Substitutions in a nanobody designed against ErpA

The target is the bacterial iron-sulfur cluster insertion protein ErpA: MITLTDKAAVKVKQLLESENATELALRVAVRPGGCSGYSYEMFFDGEFAADDLVQTFGDVKVVVDPASLQLLEGANLDYNDGLQDAGFKITNPNASRSCGCGQSFS

The starting nanobody, numbered sequentially rather than by an antibody scheme, is: EVQLVESGGGVVQPGRSLRLSCAASGFKISLYFMHWVRQAPGKGLEWIGNINSDGNTDYNPSLKSLVTISRDDSTNTLYLQMNSLRAEDTAIYYCARQNLFGGEFDYWGKGTLVTVSS

Computed backbone of the complex, before any changes:
């Protein structure tokens, strides 16, 4: 189960509405690679597998494949609009180390 | 679908001011961090500054007194105002969009040439 902060949910909704794509969800995935051995992928997706985890936060859906969920359990997705450290950020309790950019972990 | 088109470049005399435009399509610029970057002949890329979705700006400290970034959300256009131009400001000027998930610049314009020459 992933959490999405209010700021992140609002931002995702704004992005989807601006593209007239409110039926899509934010897919969050973990793939091998990156500076620490695993990397996060985030993108808008409308094709869900039967075994995907789909969670709703207000009007926004987040979808995670089963393999990624094993590495994302309890993770929190936030959004920072500040000039420093801008963009979507993941805090993952399953990570013992993360890259300074926040895009990978081990 | 995403497109950025810079305009407003040309030949200008030293000491003059110039405003560049970056017309965006396929996305709302008010939802992204938008950047200006330049490349002088034979040199690497030099970051000029950005504007975030709240309208707050940050600038390269060496250029801060000479440039202003703004945008017009109703026309989906990014602007760069440059003052007191010098020969070293001769460059190709690019606008770029920052990816919100990875932080890299994912879309760039083709650039507009500014030549500062007497």
């Amino acid at each position: 189960m992933i959490t999405l902060t209010d700021k992140a949910a609002v931002k995702v909704k704004q992005l989807l509405e601006s593209e007239n794509a409110t039926e899509l969800a934010l897919r969050v995935a973990v793939r091998p690679g990156g500076c620490s051995g695993y990397s996060y992928e985030m993108f808008f997706d409308g094709e869900f597998a039967a075994d995907d985890l789909v969670q709703t936060f207000g009007d926004v859906k987040v979808v995670v494949d089963p393999a990624s969920l094993q590495l994302l359990e309890g993770a929190n997705l936030d959004y920072n609009d500040g000039l420093q450290d801008a963009g979507f950020k993941i805090t993952n309790p399953n990570a013992s180390r993360s890259c300074g950019c926040g895009q990978s972990f081990s | 679908e995403v497109q950025l088109v810079e305009s407003g470049g040309g030949v200008v005399q030293p000491g003059r001011s110039l405003r560049l435009s970056c017309a965006a399509s396929g996305f709302k610029i008010s939802l992204y961090f938008m950047h200006w970057v330049r490349q002088a002949p034979g040199k690497g890329l030099e970051w000029i500054g950005n504007i975030n979705s709240d309208g707050n700006t940050d600038y390269n400290p060496s250029l801060k007194s000479l440039v202003t970034i703004s945008r017009d959300d109703s026309t989906n256009t990014l602007y760069l105002q440059m003052n007191s131009l010098r020969a070293e400001d001769t460059a190709i000027y690019y606008c770029a969009r920052q990816n919100l998930f990875g932080g890299e610049f994912d879309y760039w314009g083709k650039g507009t040439l500014v030549t500062v020459s007497s």

All structures and outcomes here are computed predictions, not laboratory measurements.

Trial 1. With the starting nanobody as the baseline, what does L100Y in CDR3 do?

Prediction: The substitution is harmful. L100 rests against target L15 and F88 and shares a backbone hydrogen bond with F88, whereas the tyrosine variant cannot be placed reliably on the target. A larger, hydroxyl-bearing ring may fit this hydrophobic spot poorly.

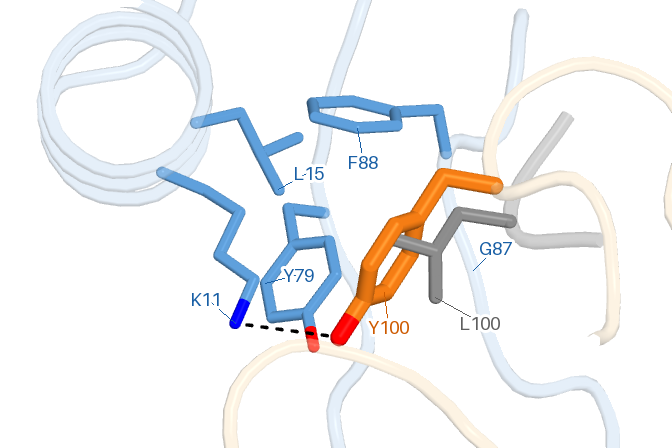
L100Y, with the old side chain in gray, the new one in orange and target residues, including L15 and F88, in blue. Dashes in these pictures mark polar contacts in a single prediction; the description keeps to bonds found in a majority of the models.

Trial 2. How does D58E in CDR2 fare?

Prediction: It is harmless but brings no clear gain, so the baseline keeps D58. Either acidic side chain lies against target L83. Binder F101 gains a backbone hydrogen bond to target Q103, without evident benefit.

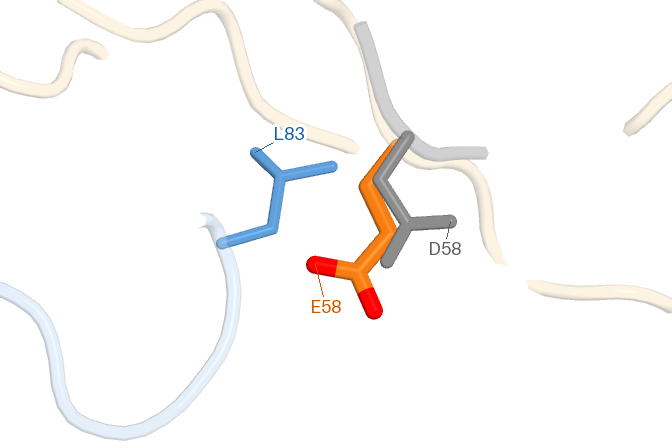
D58E beside target L83.

Trial 3. What happens with L31Y in CDR1?

Prediction: This change is harmful. L31 packs against Q14 and L15 on a target helix and makes a backbone hydrogen bond to target K11. With tyrosine, the modelled binding arrangement becomes uncertain, perhaps because the ring is too bulky.

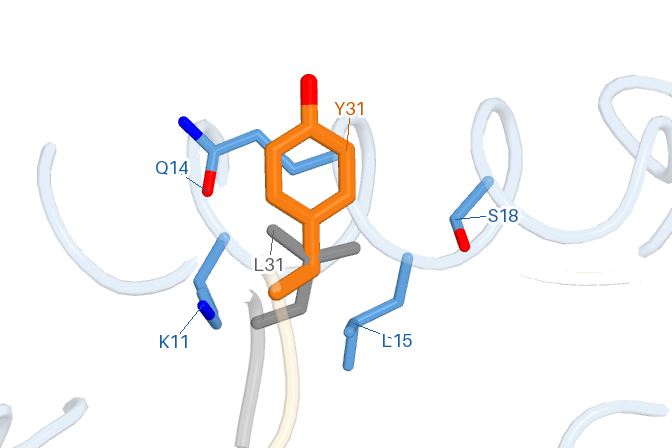
L31Y with target K11, Q14, L15 and S18.

Trial 4. What about L31D at the same position?

Prediction: Aspartate is harmful too. Leucine's fit against target Q14 and L15 gives way to a complex with no dependable geometry. Since a small charged residue and a large aromatic one both do worse, the helix seems to prefer a medium-sized nonpolar partner.

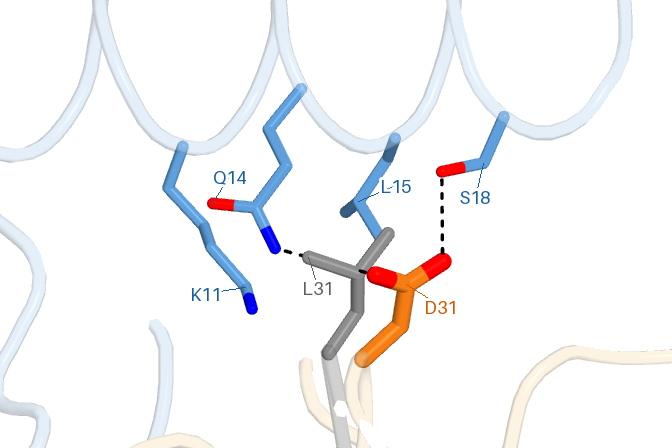
L31D with target K11, Q14, L15 and S18.

Trial 5. How does L100H in CDR3 compare with the baseline?

Prediction: It is very harmful. Without leucine against target L15 and F88, the nanobody again has no convincing placement. Histidine and tyrosine both bring flat rings with polar atoms, which suggests that this site favors an aliphatic side chain.

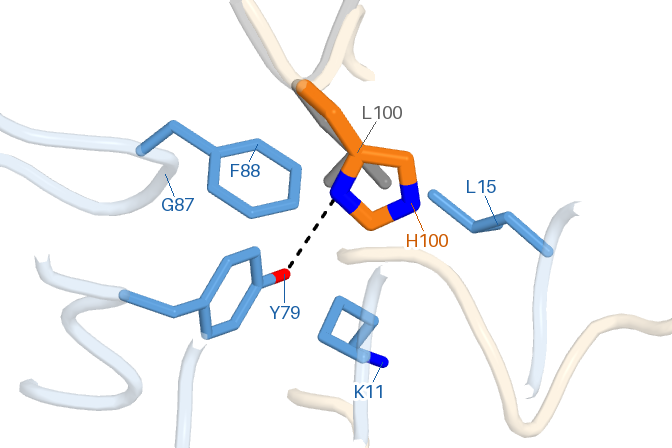
L100H among target residues including L15, Y79 and F88.

Trial 6. What does F101V in CDR3 do?

Prediction: Valine is severely harmful. F101 contacts L26, M42, F44 and F88, a hydrophobic cluster on the target's strands, while the variant yields no trustworthy complex. Valine is also nonpolar, but probably too short to span that surface.

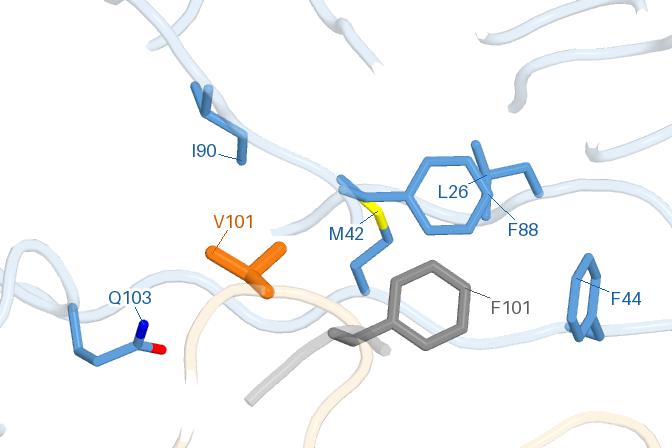
F101V among target residues including L26, M42, F44 and F88.

Trial 7. What follows from G102T, one position further along CDR3?

Prediction: The substitution is helpful and joins the baseline. Glycine and threonine both only graze target Q103, so the contacts do not explain the gain. Threonine allows less backbone freedom and might steady the loop carrying binder L100 and F101.

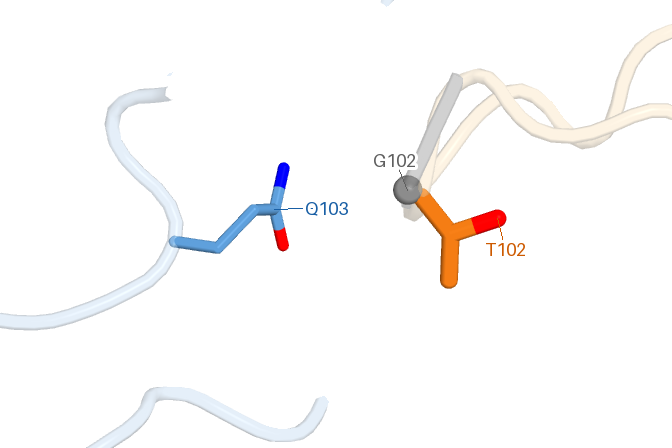
G102T beside target Q103.

Trial 8. How does the design respond to D54Y in CDR2?

Prediction: The effect is harmful. D54 sits close to target D81, another negative charge, and tyrosine replaces that pairing with packing against D81. Removing a repulsion would ordinarily help, so the contacts leave this result unexplained.

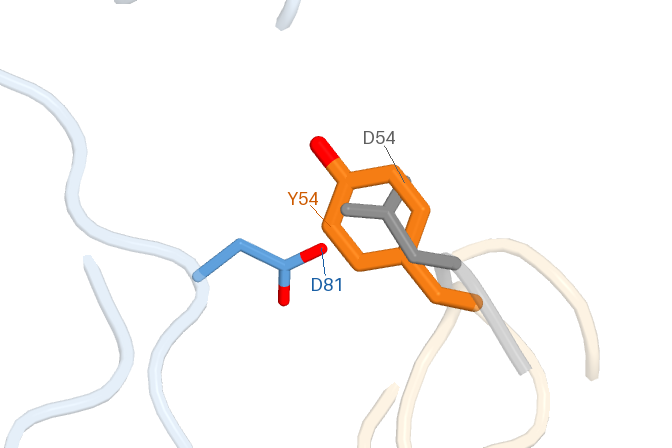
D54Y beside target D81.

Trial 9. What does S53K in CDR2 do?

Prediction: Lysine is strongly harmful. S53 donates or shares a hydrogen bond with target D81, and after the change the nanobody's position is uncertain. Although its charge complements aspartate, lysine may be too long for a space that suits a small hydroxyl group.

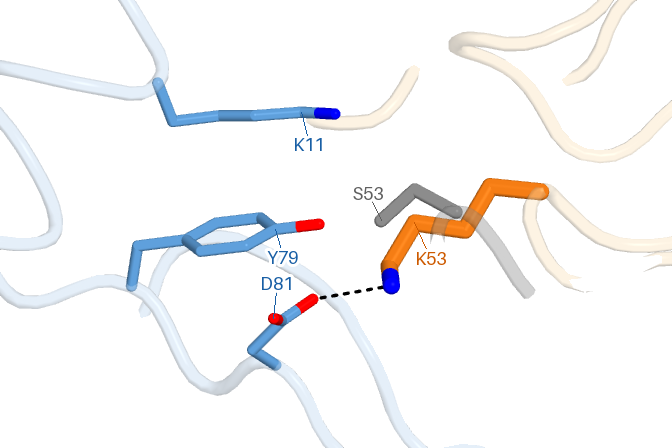
S53K with target K11, Y79 and D81.

Trial 10. How does F101L in CDR3 fare?

Prediction: It is very harmful. Phenylalanine covers target L26, M42, F44 and F88, but leucine gives no reliable arrangement. Taken with the valine result, this suggests that hydrophobicity alone is insufficient and that the ring's size or shape matters.

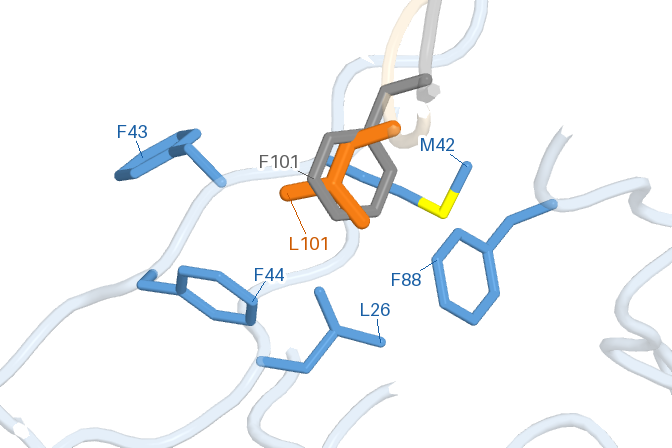
F101L with target L26, M42, F43, F44 and F88.

Trial 11. What is the effect of T57L in CDR2?

Prediction: It is neutral and is not carried forward. Both residues only brush target L83. Binder S53 gains a hydrogen bond to target Y79, and binder D54 gains packing against target D81. Meanwhile, binder F33 and N52 lose their packing against target G82 and L83, respectively, so the shifts may cancel.

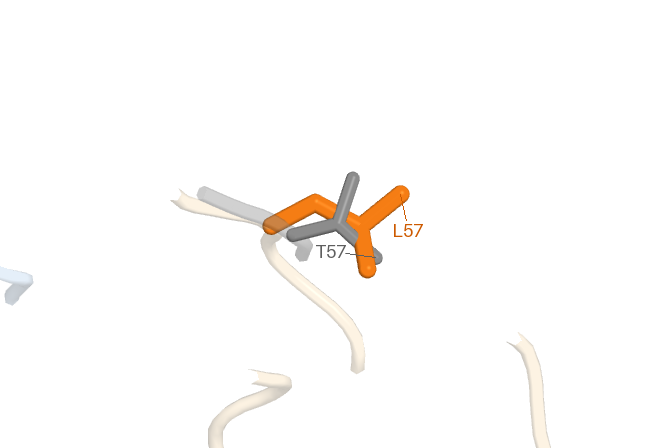
T57L, with no target residue close enough to be drawn.

Trial 12. And what about T57M?

Prediction: Methionine is harmless, with no advantage, so T57 stays. Despite its length, it makes the same glancing contact with target L83 as threonine. This position appears to lie at the edge of the interface.

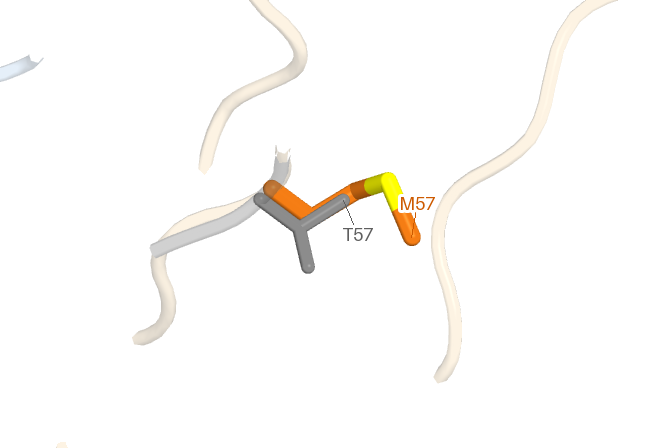
T57M, with no target residue near enough to show.

Trial 13. What does Y32F in CDR1 do?

Prediction: The swap is harmless and leaves the baseline as it is. Both rings rest against target L15, which suggests that the tyrosine hydroxyl contributes little here.

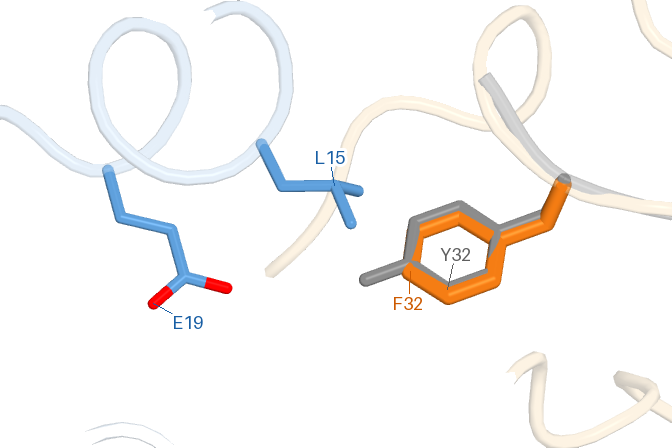
Y32F with target L15 and E19.

Trial 14. How does N56D in CDR2 fare?

Prediction: It makes no appreciable difference and is not kept. Asparagine scarcely reaches target L83, while aspartate packs against it. A charged group probably gains little from closer contact with a nonpolar side chain.

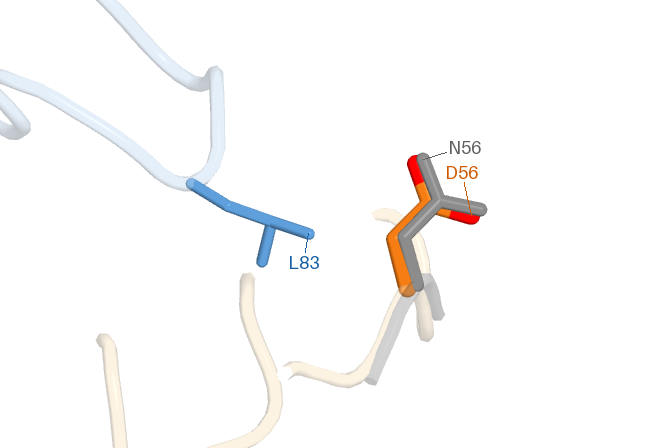
N56D beside target L83.

Trial 15. What happens with N50I in CDR2?

Prediction: Isoleucine is helpful, and the baseline now carries N50I + G102T. Where asparagine only skims target L83, isoleucine packs against it, and binder F33 trades its contact with target G82 for one with Y79. Giving the target's leucine a hydrophobic partner plausibly explains the gain, though the shift at binder F33 may contribute.

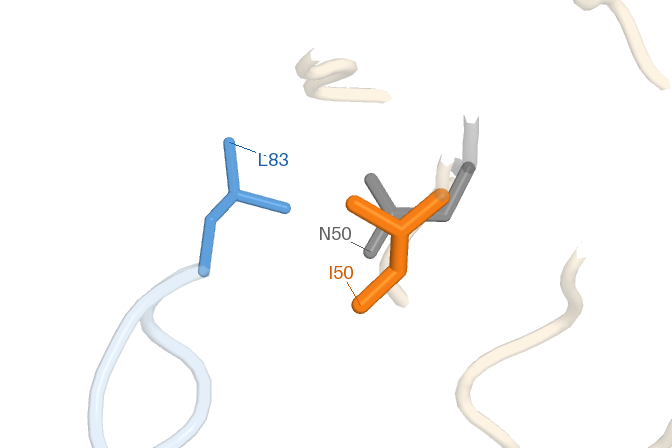
N50I beside target L83.

Trial 16. What does N52H in CDR2 do to this baseline?

Prediction: It is harmful. N52 hydrogen-bonds to the backbone of target D81 and lies against target L83. Histidine keeps both interactions and adds packing against target G82, so the contacts do not account for the decline. More contact need not mean a better design.

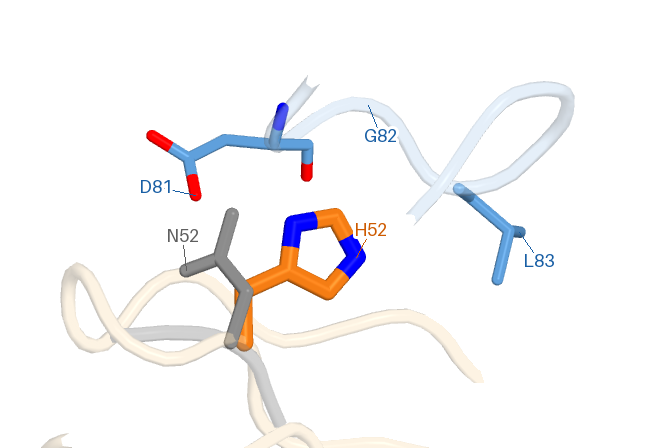
N52H with target D81, G82 and L83.

Trial 17. How does F101L fare with I50 in place?

Prediction: Once more, it is very harmful. This time leucine is modelled against target L26, M42 and F88, but it misses F44, which phenylalanine reaches. Binder K28 also loses its packing against target S18, as does binder F33 against target Y79. The aromatic ring may therefore help seat the whole nanobody.

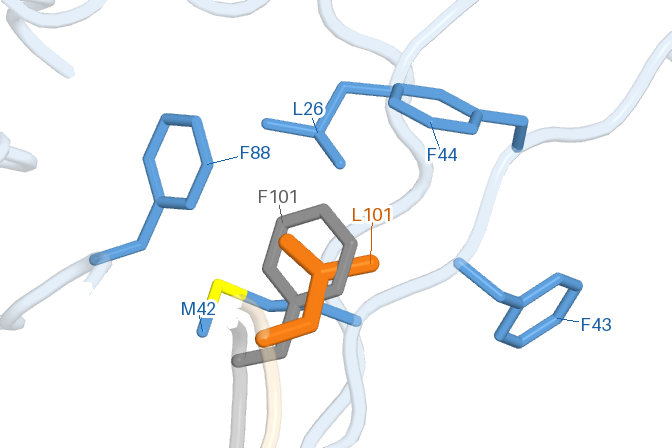
F101L with target L26, M42, F43, F44 and F88.

Trial 18. What is the effect of N56S in CDR2?

Prediction: Serine is harmful. Like asparagine, it has only a light contact with target L83, and the close approach of binder D54 to the like-charged target D81 disappears. Neither observation explains why serine does worse where aspartate is tolerated.

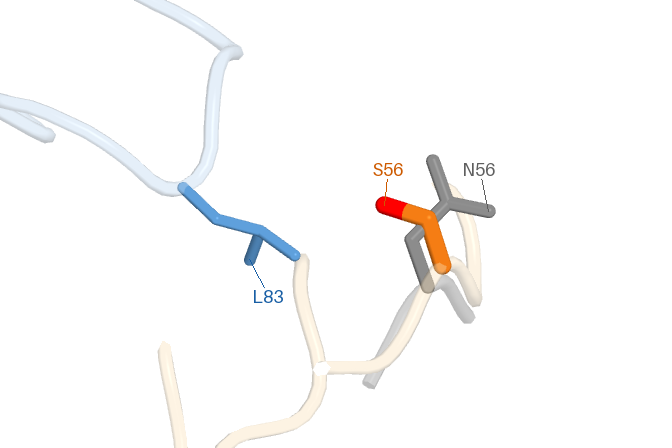
N56S beside target L83.

Trial 19. What does F33N in CDR1 do?

Prediction: The substitution is harmful. F33 lies against target Y79, D81 and A86, whereas asparagine only grazes G82 and A86. Binder D58 also loses its packing against target L83. The smaller, polar side chain probably cannot fill the space beside this target loop.

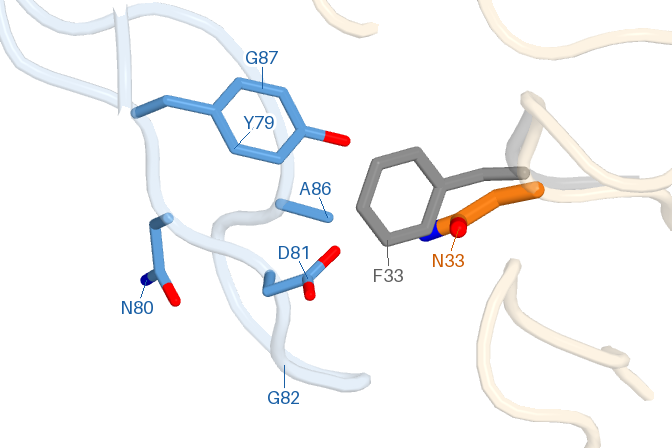
F33N among target residues including Y79, D81, G82 and A86.

The best design overall carries N50I + G102T. It is predicted to be far better than the start, with a confidently modelled interface. Its sequence is: EVQLVESGGGVVQPGRSLRLSCAASGFKISLYFMHWVRQAPGKGLEWIGIINSDGNTDYNPSLKSLVTISRDDSTNTLYLQMNSLRAEDTAIYYCARQNLFTGEFDYWGKGTLVTVSS

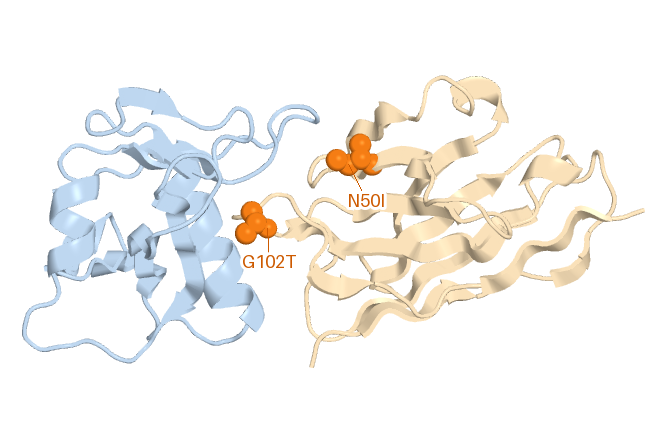
The final complex, with the target in pale blue, the binder in pale orange and the side chains changed by N50I + G102T as orange spheres.

Against ErpA, the predictions favor a well-fitted hydrophobic anchor in CDR3. Binder position 101 does best with phenylalanine across target L26, M42, F44 and F88, and position 100 with leucine against target L15 and F88. Threonine is preferred to glycine at 102. Along the target helix, the predictions favor leucine at binder position 31 and accept tyrosine or phenylalanine at 32.

Around the target loop holding D81 and L83, they favor mixed chemistry in the binder: an aromatic ring at 33, nonpolar isoleucine at 50, and compact hydrogen-bonding residues, asparagine and serine, at 52 and 53. Positions 57 and 58 tolerate the substitutions tried, without gain.

The predictions argue against shrinking binder F101 or F33, putting polar rings at 100, placing tyrosine or aspartate at 31, and introducing the larger histidine at 52 or lysine at 53. They also disfavor D54Y and N56S, even though both remove an apparent charge repulsion.